The target is the hemerythrin-like domain-containing protein from Desulfurella.

Target sequence: MSKLIDDLLKEHKKLFSLLDELHNIDKEGAREKLFESKNLFLMHLDKEDRFLYSKFDEAKSKGVNVEENVLKFKEEMEEISKDVVNFFDTYKKGITDKIQFARDFGKIYGMLKIRMIKEETQLYPVYEKHFG
Starting binder sequence: QSFTYEELLREYEEADREAEEVEKKFLSFNFGEDNEEFEKLEKEYARLMSRRFFYKMLLKIARDQ

Everything below, the structures as well as the effects on binding, is computed; plausible as it may be, none of it has been measured.

## Met57 to Gln

The starting design is the first incumbent, the design each new candidate has to beat. Met57 sits on the binder's second helix, where its greasy, flexible side chain rests against the target's His23 and Phe101. The swap puts in Gln, similar in length but polar. What does Met57 to Gln do to the predicted strength of the complex?

It weakens it, plainly, so the incumbent stays. In the model, Gln57 leaves His23 and Phe101 and lies against the target's Ile99 and Ala102 instead. Nearby, the binder's Phe54 loses Ala102 and its Lys60 loses His23. A likely reason is that a polar side chain makes a poor trade for methionine's contacts with those two aromatic residues.

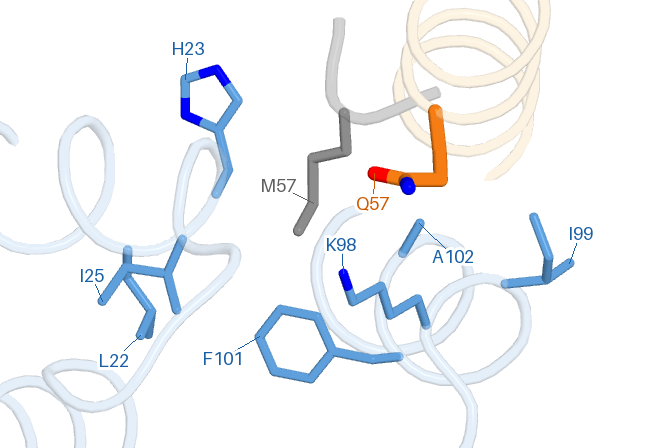
Met57 to Gln, with the old side chain in gray, the new one in orange and the target's residues, including His23, Ile99, Phe101 and Ala102, in blue. Dashes in these pictures mark polar contacts in a single prediction; the text counts only contacts that most of the models share.

## Leu58 to Tyr

Next door on the same helix, Leu58 makes no lasting contact with the target in the incumbent. The swap brings in Tyr, which is larger, aromatic and carries a hydroxyl group. Hey, Leu58 to Tyr: good idea or bad idea for binding?

Bad idea; predicted binding drops, and the incumbent stays. The model can't place the new ring with any confidence, so there are no new contacts to read. Perhaps the bulkier side chain finds no comfortable place here, but the contacts alone don't explain the loss.

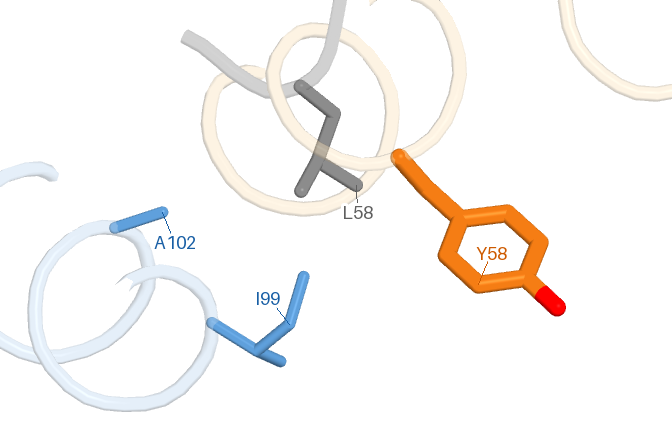
Leu58 to Tyr, shown with the target's Ile99 and Ala102.

## Phe26 to Val

Phe26 is on the binder's first helix, with its ring against two greasy target residues, Ile114 and Ile117. Val is greasy too, but much smaller. Does the Phe26 to Val variant lose predicted affinity for the target?

No, it gains affinity in the prediction, and by a large margin. This candidate becomes the new incumbent. Val26 keeps Ile114 but gives up Ile117, so the gain doesn't come from more contact at this position. Elsewhere, the binder's Phe38 now reaches Ile114, Ser50 meets Lys107 and Phe53 meets Gly106, while Phe54 loses Ala102 and Lys60 loses His23. The likely reading is that a smaller side chain lets neighboring residues settle better against the target.

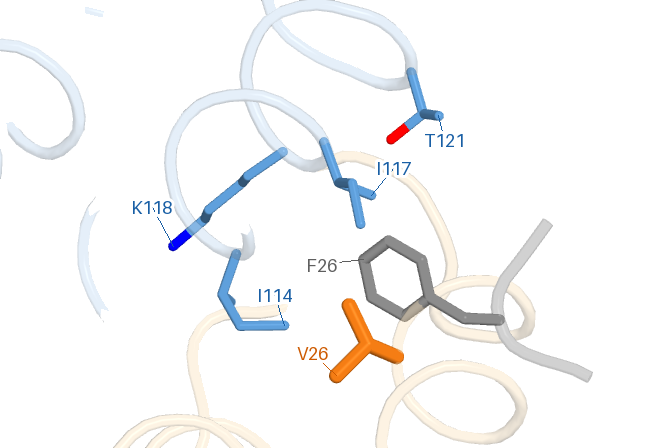
Phe26 to Val, shown with the target's Ile114, Ile117, Lys118 and Thr121.

## Met57 to Gln, on the new incumbent

The same swap returns, but its surroundings have changed. Met57 now lies against the target's Lys98, Ile99 and Ala102, no longer touching His23 or Phe101. Is predicted binding to the target preserved in the Met57 to Gln variant this time?

Yes, essentially preserved, though with no gain to carry forward. Gln57 touches the same three target residues that Met57 did. Away from the swap, the binder's Asp34 loses its salt bridge with Lys72, and Glu39 ends up near the target's Glu76, a like charge. With no aromatic contacts left to lose, the change to a polar side chain probably costs less than before.

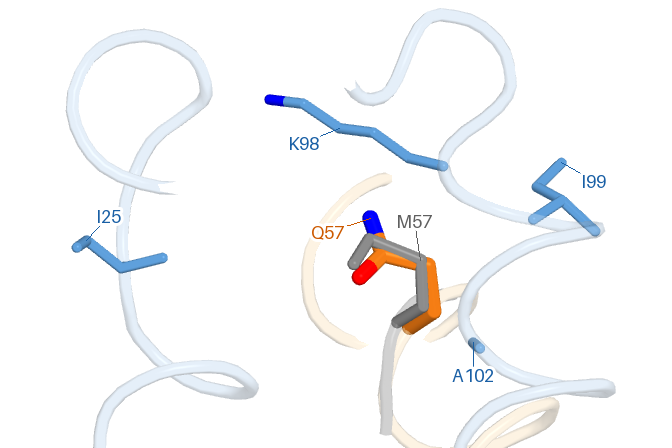
Met57 to Gln in the newer design, shown with the target's Ile25, Lys98, Ile99 and Ala102.

## Ser50 to Val

Ser50, on the second helix, is small and polar. Its side chain hydrogen-bonds to the backbone of the target's Arg103 and also touches Lys107. Val can't make that hydrogen bond, but it offers more greasy surface. What does Ser50 to Val do to the predicted strength of the complex?

It strengthens it, plainly, and Val50 is carried forward in a new incumbent. The valine nestles against Arg103, Gly106 and Lys107. Asp34 loses its contact with Lys72, and Ile61 loses Ile99. The extra nonpolar contact at position 50 probably outweighs the lost hydrogen bond.

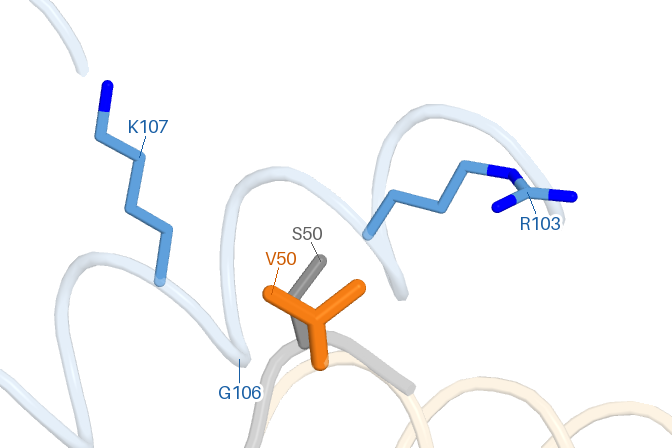
Ser50 to Val, shown with the target's Arg103, Gly106 and Lys107.

## Phe31 to Tyr

Phe31 sits in the loop between the binder's helices, against the target's Phe73 and Gln122. Tyr keeps the aromatic ring and adds a hydroxyl group, a chance for a hydrogen bond. Good idea or bad idea for binding?

Neither, really. Predicted binding holds steady, and the incumbent stays. That may surprise, because Tyr31 gains plenty on paper: it keeps Phe73 and Gln122, adds Glu67, Asn69 and Val126, and its side chain hydrogen-bonds to the backbone of Asn69 and Val70. One possibility is that polar contacts like these repay little more than the cost of pulling the groups out of water.

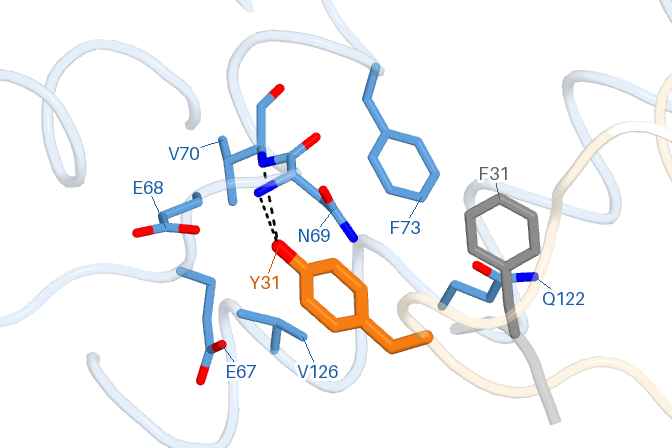
Phe31 to Tyr, shown with the target's Glu67, Asn69, Val70, Phe73, Gln122 and Val126.

## Lys60 to Tyr

Near the end of the second helix, the side chain of Lys60 hydrogen-bonds to the backbone of the target's Asn24. The swap trades a long, positively charged chain for an aromatic ring. Does the Lys60 to Tyr variant lose predicted affinity for the target?

Yes, affinity is lost in the prediction, and heavily; the incumbent stays. Yet Tyr60 looks busy, touching His23 and Asn24 and hydrogen-bonding to Asn24. The contacts don't explain so large a drop.

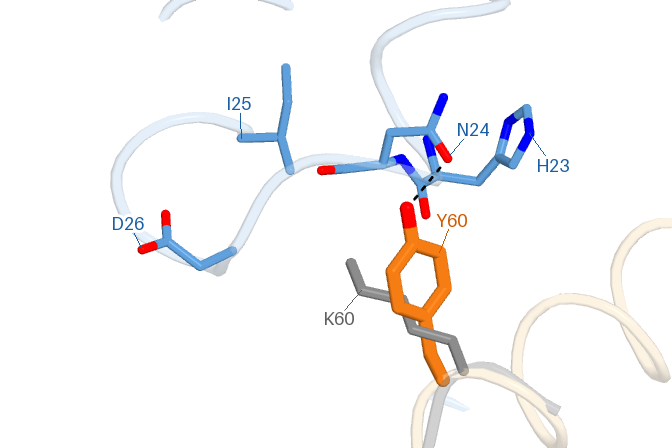
Lys60 to Tyr, shown with the target's His23, Asn24, Ile25 and Asp26.

## Met49 to Tyr

Met49, in the middle of the second helix, lies against the target's Gly106, Tyr109 and Gly110. Tyr would set a bulkier, stiffer ring in the same place. Is predicted binding to the target preserved in the Met49 to Tyr variant?

No, it's sharply reduced, and the incumbent keeps its place. The model finds no position for the tyrosine that it can trust. Plausibly, the flexible methionine fits this spot in a way the rigid ring can't.

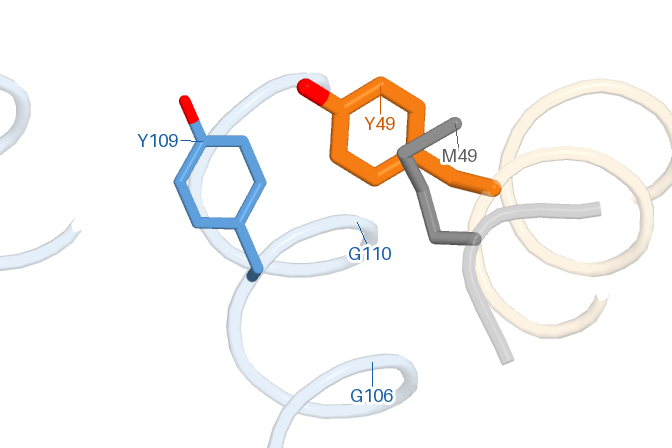
Met49 to Tyr, shown with the target's Gly106, Tyr109 and Gly110.

## Ile61 to Glu

Ile61, late in the second helix, only grazes the target's Ile99. Glu replaces a greasy side chain with a negatively charged one. What does Ile61 to Glu do to the predicted strength of the complex?

It weakens it, by a wide margin, so the incumbent stays. Glu61 keeps no lasting contact with the target. Its neighbors shift as well: the binder's Phe53 trades Gly106 and Tyr109 for Phe101 and Ala102, Phe54 loses Arg103, and the backbone of Phe29 picks up a hydrogen bond to Gln122. A charge beside a greasy residue such as Ile99 is probably unwelcome, even where the original contact was slight.

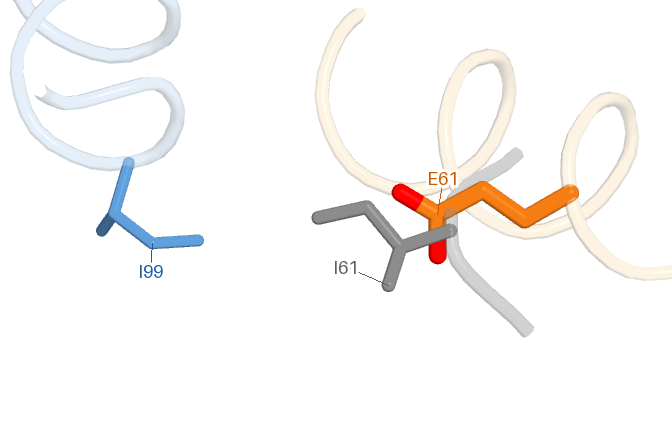
Ile61 to Glu, shown with the target's Ile99.

## Glu42 to Gln

Glu42, on the second helix, rests against the target's Ile114. Gln is nearly the same size but has no charge. Good idea or bad idea for binding?

Neither; predicted binding stays level, and the incumbent stays too. Gln42 touches Ile114 just as Glu42 did. The negative charge seems to matter little here, which fits the absence of a salt bridge from Glu42 in this incumbent.

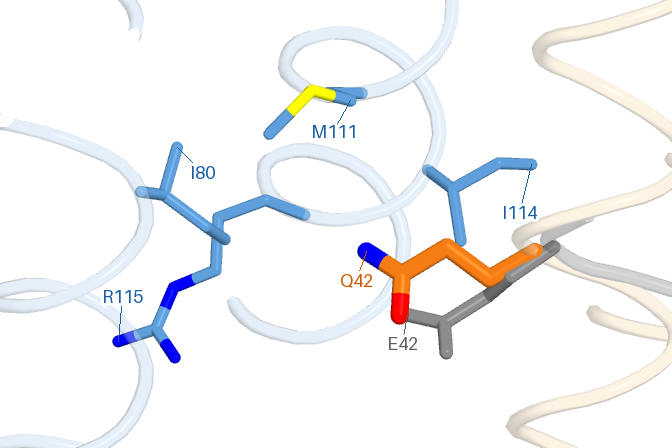
Glu42 to Gln, shown with the target's Ile80, Met111, Ile114 and Arg115.

## Ala46 to Ile

Ala46 faces the target from the second helix, but its tiny side chain makes only slight contact with Gly106, Lys107 and Gly110. Ile is larger and still greasy. Does the Ala46 to Ile variant lose predicted affinity for the target?

No, it gains affinity in the prediction, plainly, and becomes the new incumbent. Ile46 sits firmly against Lys107, Gly110 and Met111. The binder's Leu27 also gains Ile117, while Phe31 loses Phe73. The likely reason is simple: there was room for more nonpolar surface, and isoleucine supplies it.

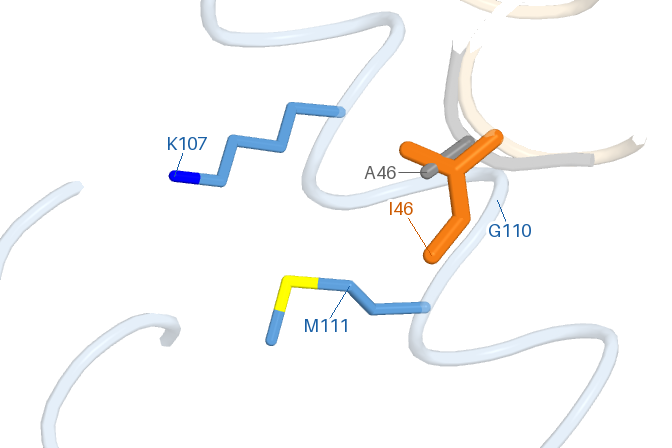
Ala46 to Ile, shown with the target's Lys107, Gly110 and Met111.

## Phe31 to Tyr, on the new incumbent

Back to the loop, where Phe31 now touches only the target's Gln122. Is predicted binding to the target preserved in the Phe31 to Tyr variant?

Yes, essentially preserved, and nothing changes hands. Tyr31 keeps Gln122, adds Thr121 and hydrogen-bonds to it. As before, the added hydroxyl finds a partner without a predicted gain, so the loop seems to accept either ring.

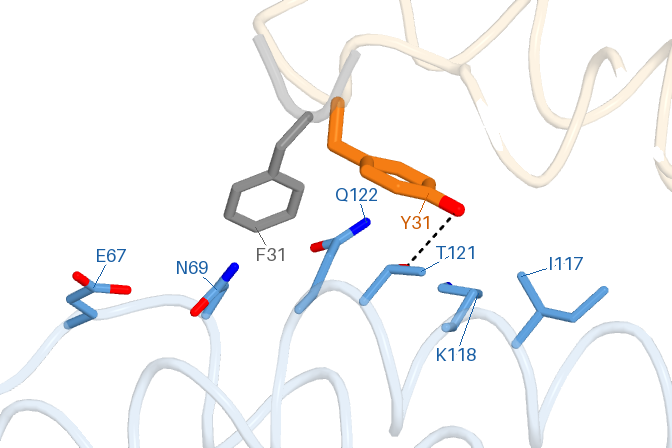
Phe31 to Tyr in the newer design, shown with the target's Thr121 and Gln122 among their neighbors.

## Lys60 to Tyr, on the new incumbent

The side chain of Lys60 now hydrogen-bonds to the backbone of the target's Ile25 instead of Asn24. What does Lys60 to Tyr do to the predicted strength of the complex here?

Nothing notable, and the incumbent stays. Tyr60 lies against Asp26 and hydrogen-bonds to it. The same swap was predicted to be badly damaging in the earlier design, and the contacts don't say why the verdict changes. Its effect evidently depends on the rest of the binder, or the prediction at this position is unsteady.

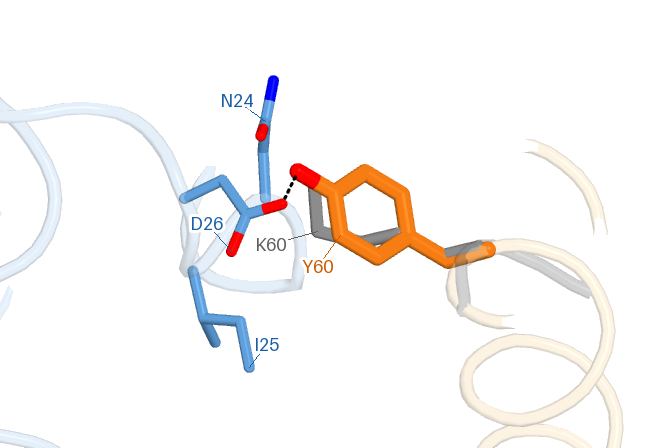
Lys60 to Tyr in the newer design, shown with the target's Asn24, Ile25 and Asp26.

## Met49 to Tyr, on the new incumbent

Met49 still touches the target's Gly106, Tyr109 and Gly110, but it now has Ile46 as a neighbor on its own helix. Hey, Met49 to Tyr: good idea or bad idea for binding this time?

Bad idea; predicted binding drops steeply again, and the incumbent stays. This time the model does place the ring, against Tyr109 and Gly110, but the contact with Gly106 is gone. Both attempts fit the same inference: a bulky, rigid side chain suits this spot poorly.

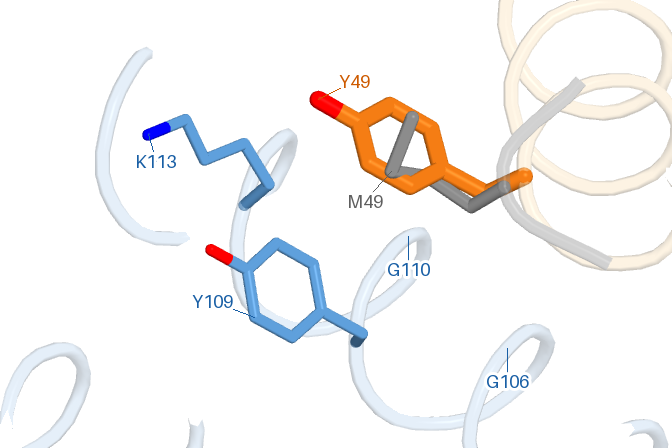
Met49 to Tyr in the newer design, shown with the target's Gly106, Tyr109, Gly110 and Lys113.

## Phe54 to Tyr

Phe54, on the second helix, rests its ring against the target's Ile99 and Arg103. Tyr adds only a hydroxyl group. Does the Phe54 to Tyr variant lose predicted affinity for the target?

No, affinity is preserved in the prediction, without a gain, so the incumbent stays. Tyr54 touches the same two residues. The ring probably does most of the work here, and the hydroxyl finds no target partner.

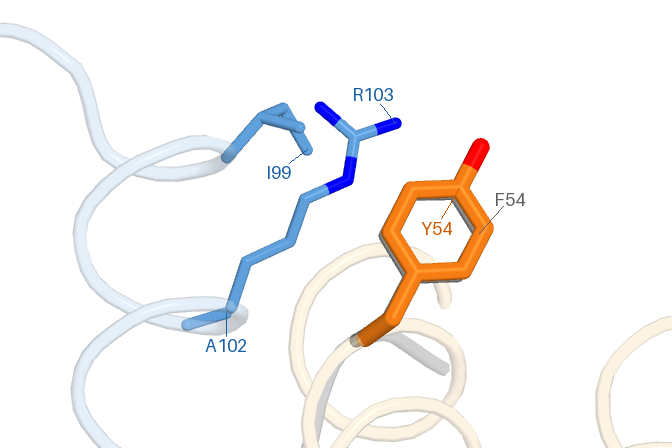
Phe54 to Tyr, shown with the target's Ile99, Ala102 and Arg103.

## Val26 to Trp

The first helix comes up again. Val26 now touches both Ile114 and Ile117, and the swap replaces it with Trp, the largest side chain of all. Is predicted binding to the target preserved in the Val26 to Trp variant?

No, it's plainly reduced, and Val26 stays. Trp26 keeps both isoleucines, and Glu42 even gains a salt bridge with Lys118 while Ile46 reaches Ile114. But Leu27 loses Ile117 and Phe38 loses Ile114. Together with the earlier change from Phe, this suggests that bulk at position 26 gets in its neighbors' way.

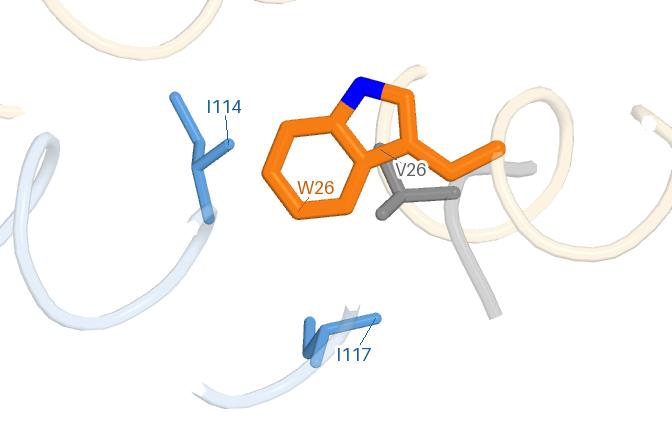
Val26 to Trp, shown with the target's Ile114 and Ile117.

## Tyr45 to Trp

Tyr45, on the second helix, lies against the target's Gly110, Lys113 and Ile114. Trp is also aromatic, but larger. What does Tyr45 to Trp do to the predicted strength of the complex?

It weakens it, plainly, and the incumbent stays. Trp45 keeps all three contacts, and its side chain adds a hydrogen bond to the backbone of Gly110. Phe31 gains Lys118, but Met49 loses Gly106. The larger ring may be crowding a spot that tyrosine already fills well.

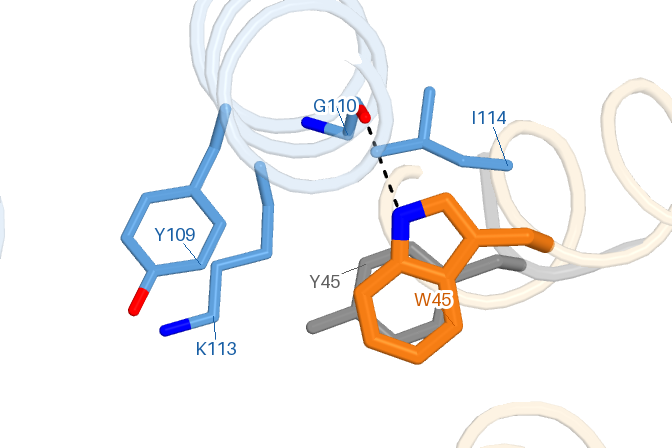
Tyr45 to Trp, shown with the target's Tyr109, Gly110, Lys113 and Ile114.

## Lys56 to Arg

Lys56, on the second helix, rests against the target's His23. Arg keeps the positive charge and can form more hydrogen bonds. Good idea or bad idea for binding?

Neither, really. Predicted binding holds steady, so the incumbent stays. Arg56 keeps His23 and hydrogen-bonds to Asn24, and Phe31 gains Lys118. With the charge unchanged, one more polar contact seems to add little.

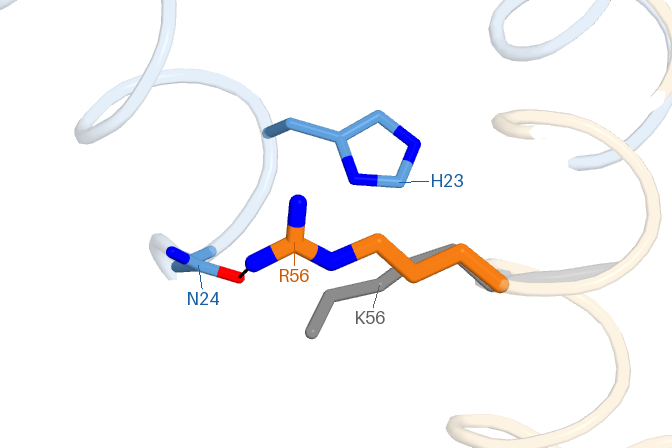
Lys56 to Arg, shown with the target's His23 and Asn24.

## The design that remains

The last incumbent is the overall best. It carries Phe26 to Val, Ser50 to Val and Ala46 to Ile, and its predicted binding is far better than the starting design's.

Final binder sequence: QSFTYEELLREYEEADREAEEVEKKVLSFNFGEDNEEFEKLEKEYIRLMVRRFFYKMLLKIARDQ

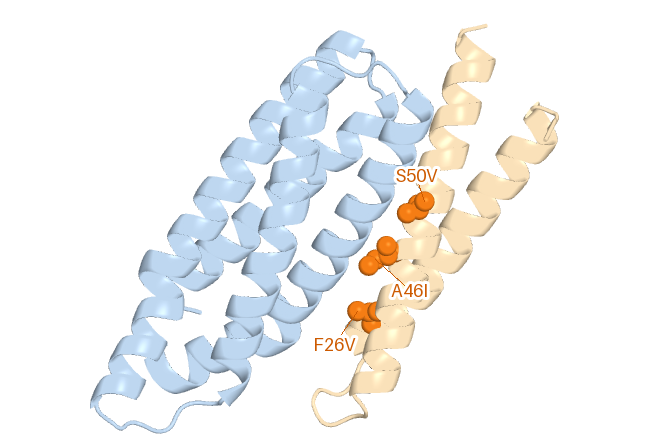
The whole final complex, with the target in pale blue, the binder in pale orange and the side chains that differ from the start as orange spheres.

## What this target wants from a binder

The predictions favor a snug, mostly greasy second helix laid along the target's stretch from Lys98 to Lys118, with support from the first helix. At its center, positions 46 and 50 want medium-sized nonpolar side chains: Ile46 against Lys107, Gly110 and Met111, and Val50 against Arg103, Gly106 and Lys107.

Size matters as much as greasiness. Position 26 faces Ile114 and Ile117 and favors small Val over Phe or Trp. Position 49, beside Gly106 and Gly110, favors flexible Met over Tyr, and position 45 favors Tyr over Trp. Position 54 wants an aromatic ring, with Phe and Tyr predicted to serve equally well, and the same holds for position 31 in the loop.

Avoid a negative charge at position 61, near Ile99 and Lys98, and a tyrosine at position 58. Don't count on extra hydrogen bonds at the rim: at positions 31 and 56 they bring no predicted gain. Positions 57 and 60 call for caution, since the same swap was harmful in one design and neutral in another. There, keeping Met and Lys is the safer choice, and any swap is worth testing again whenever its surroundings change.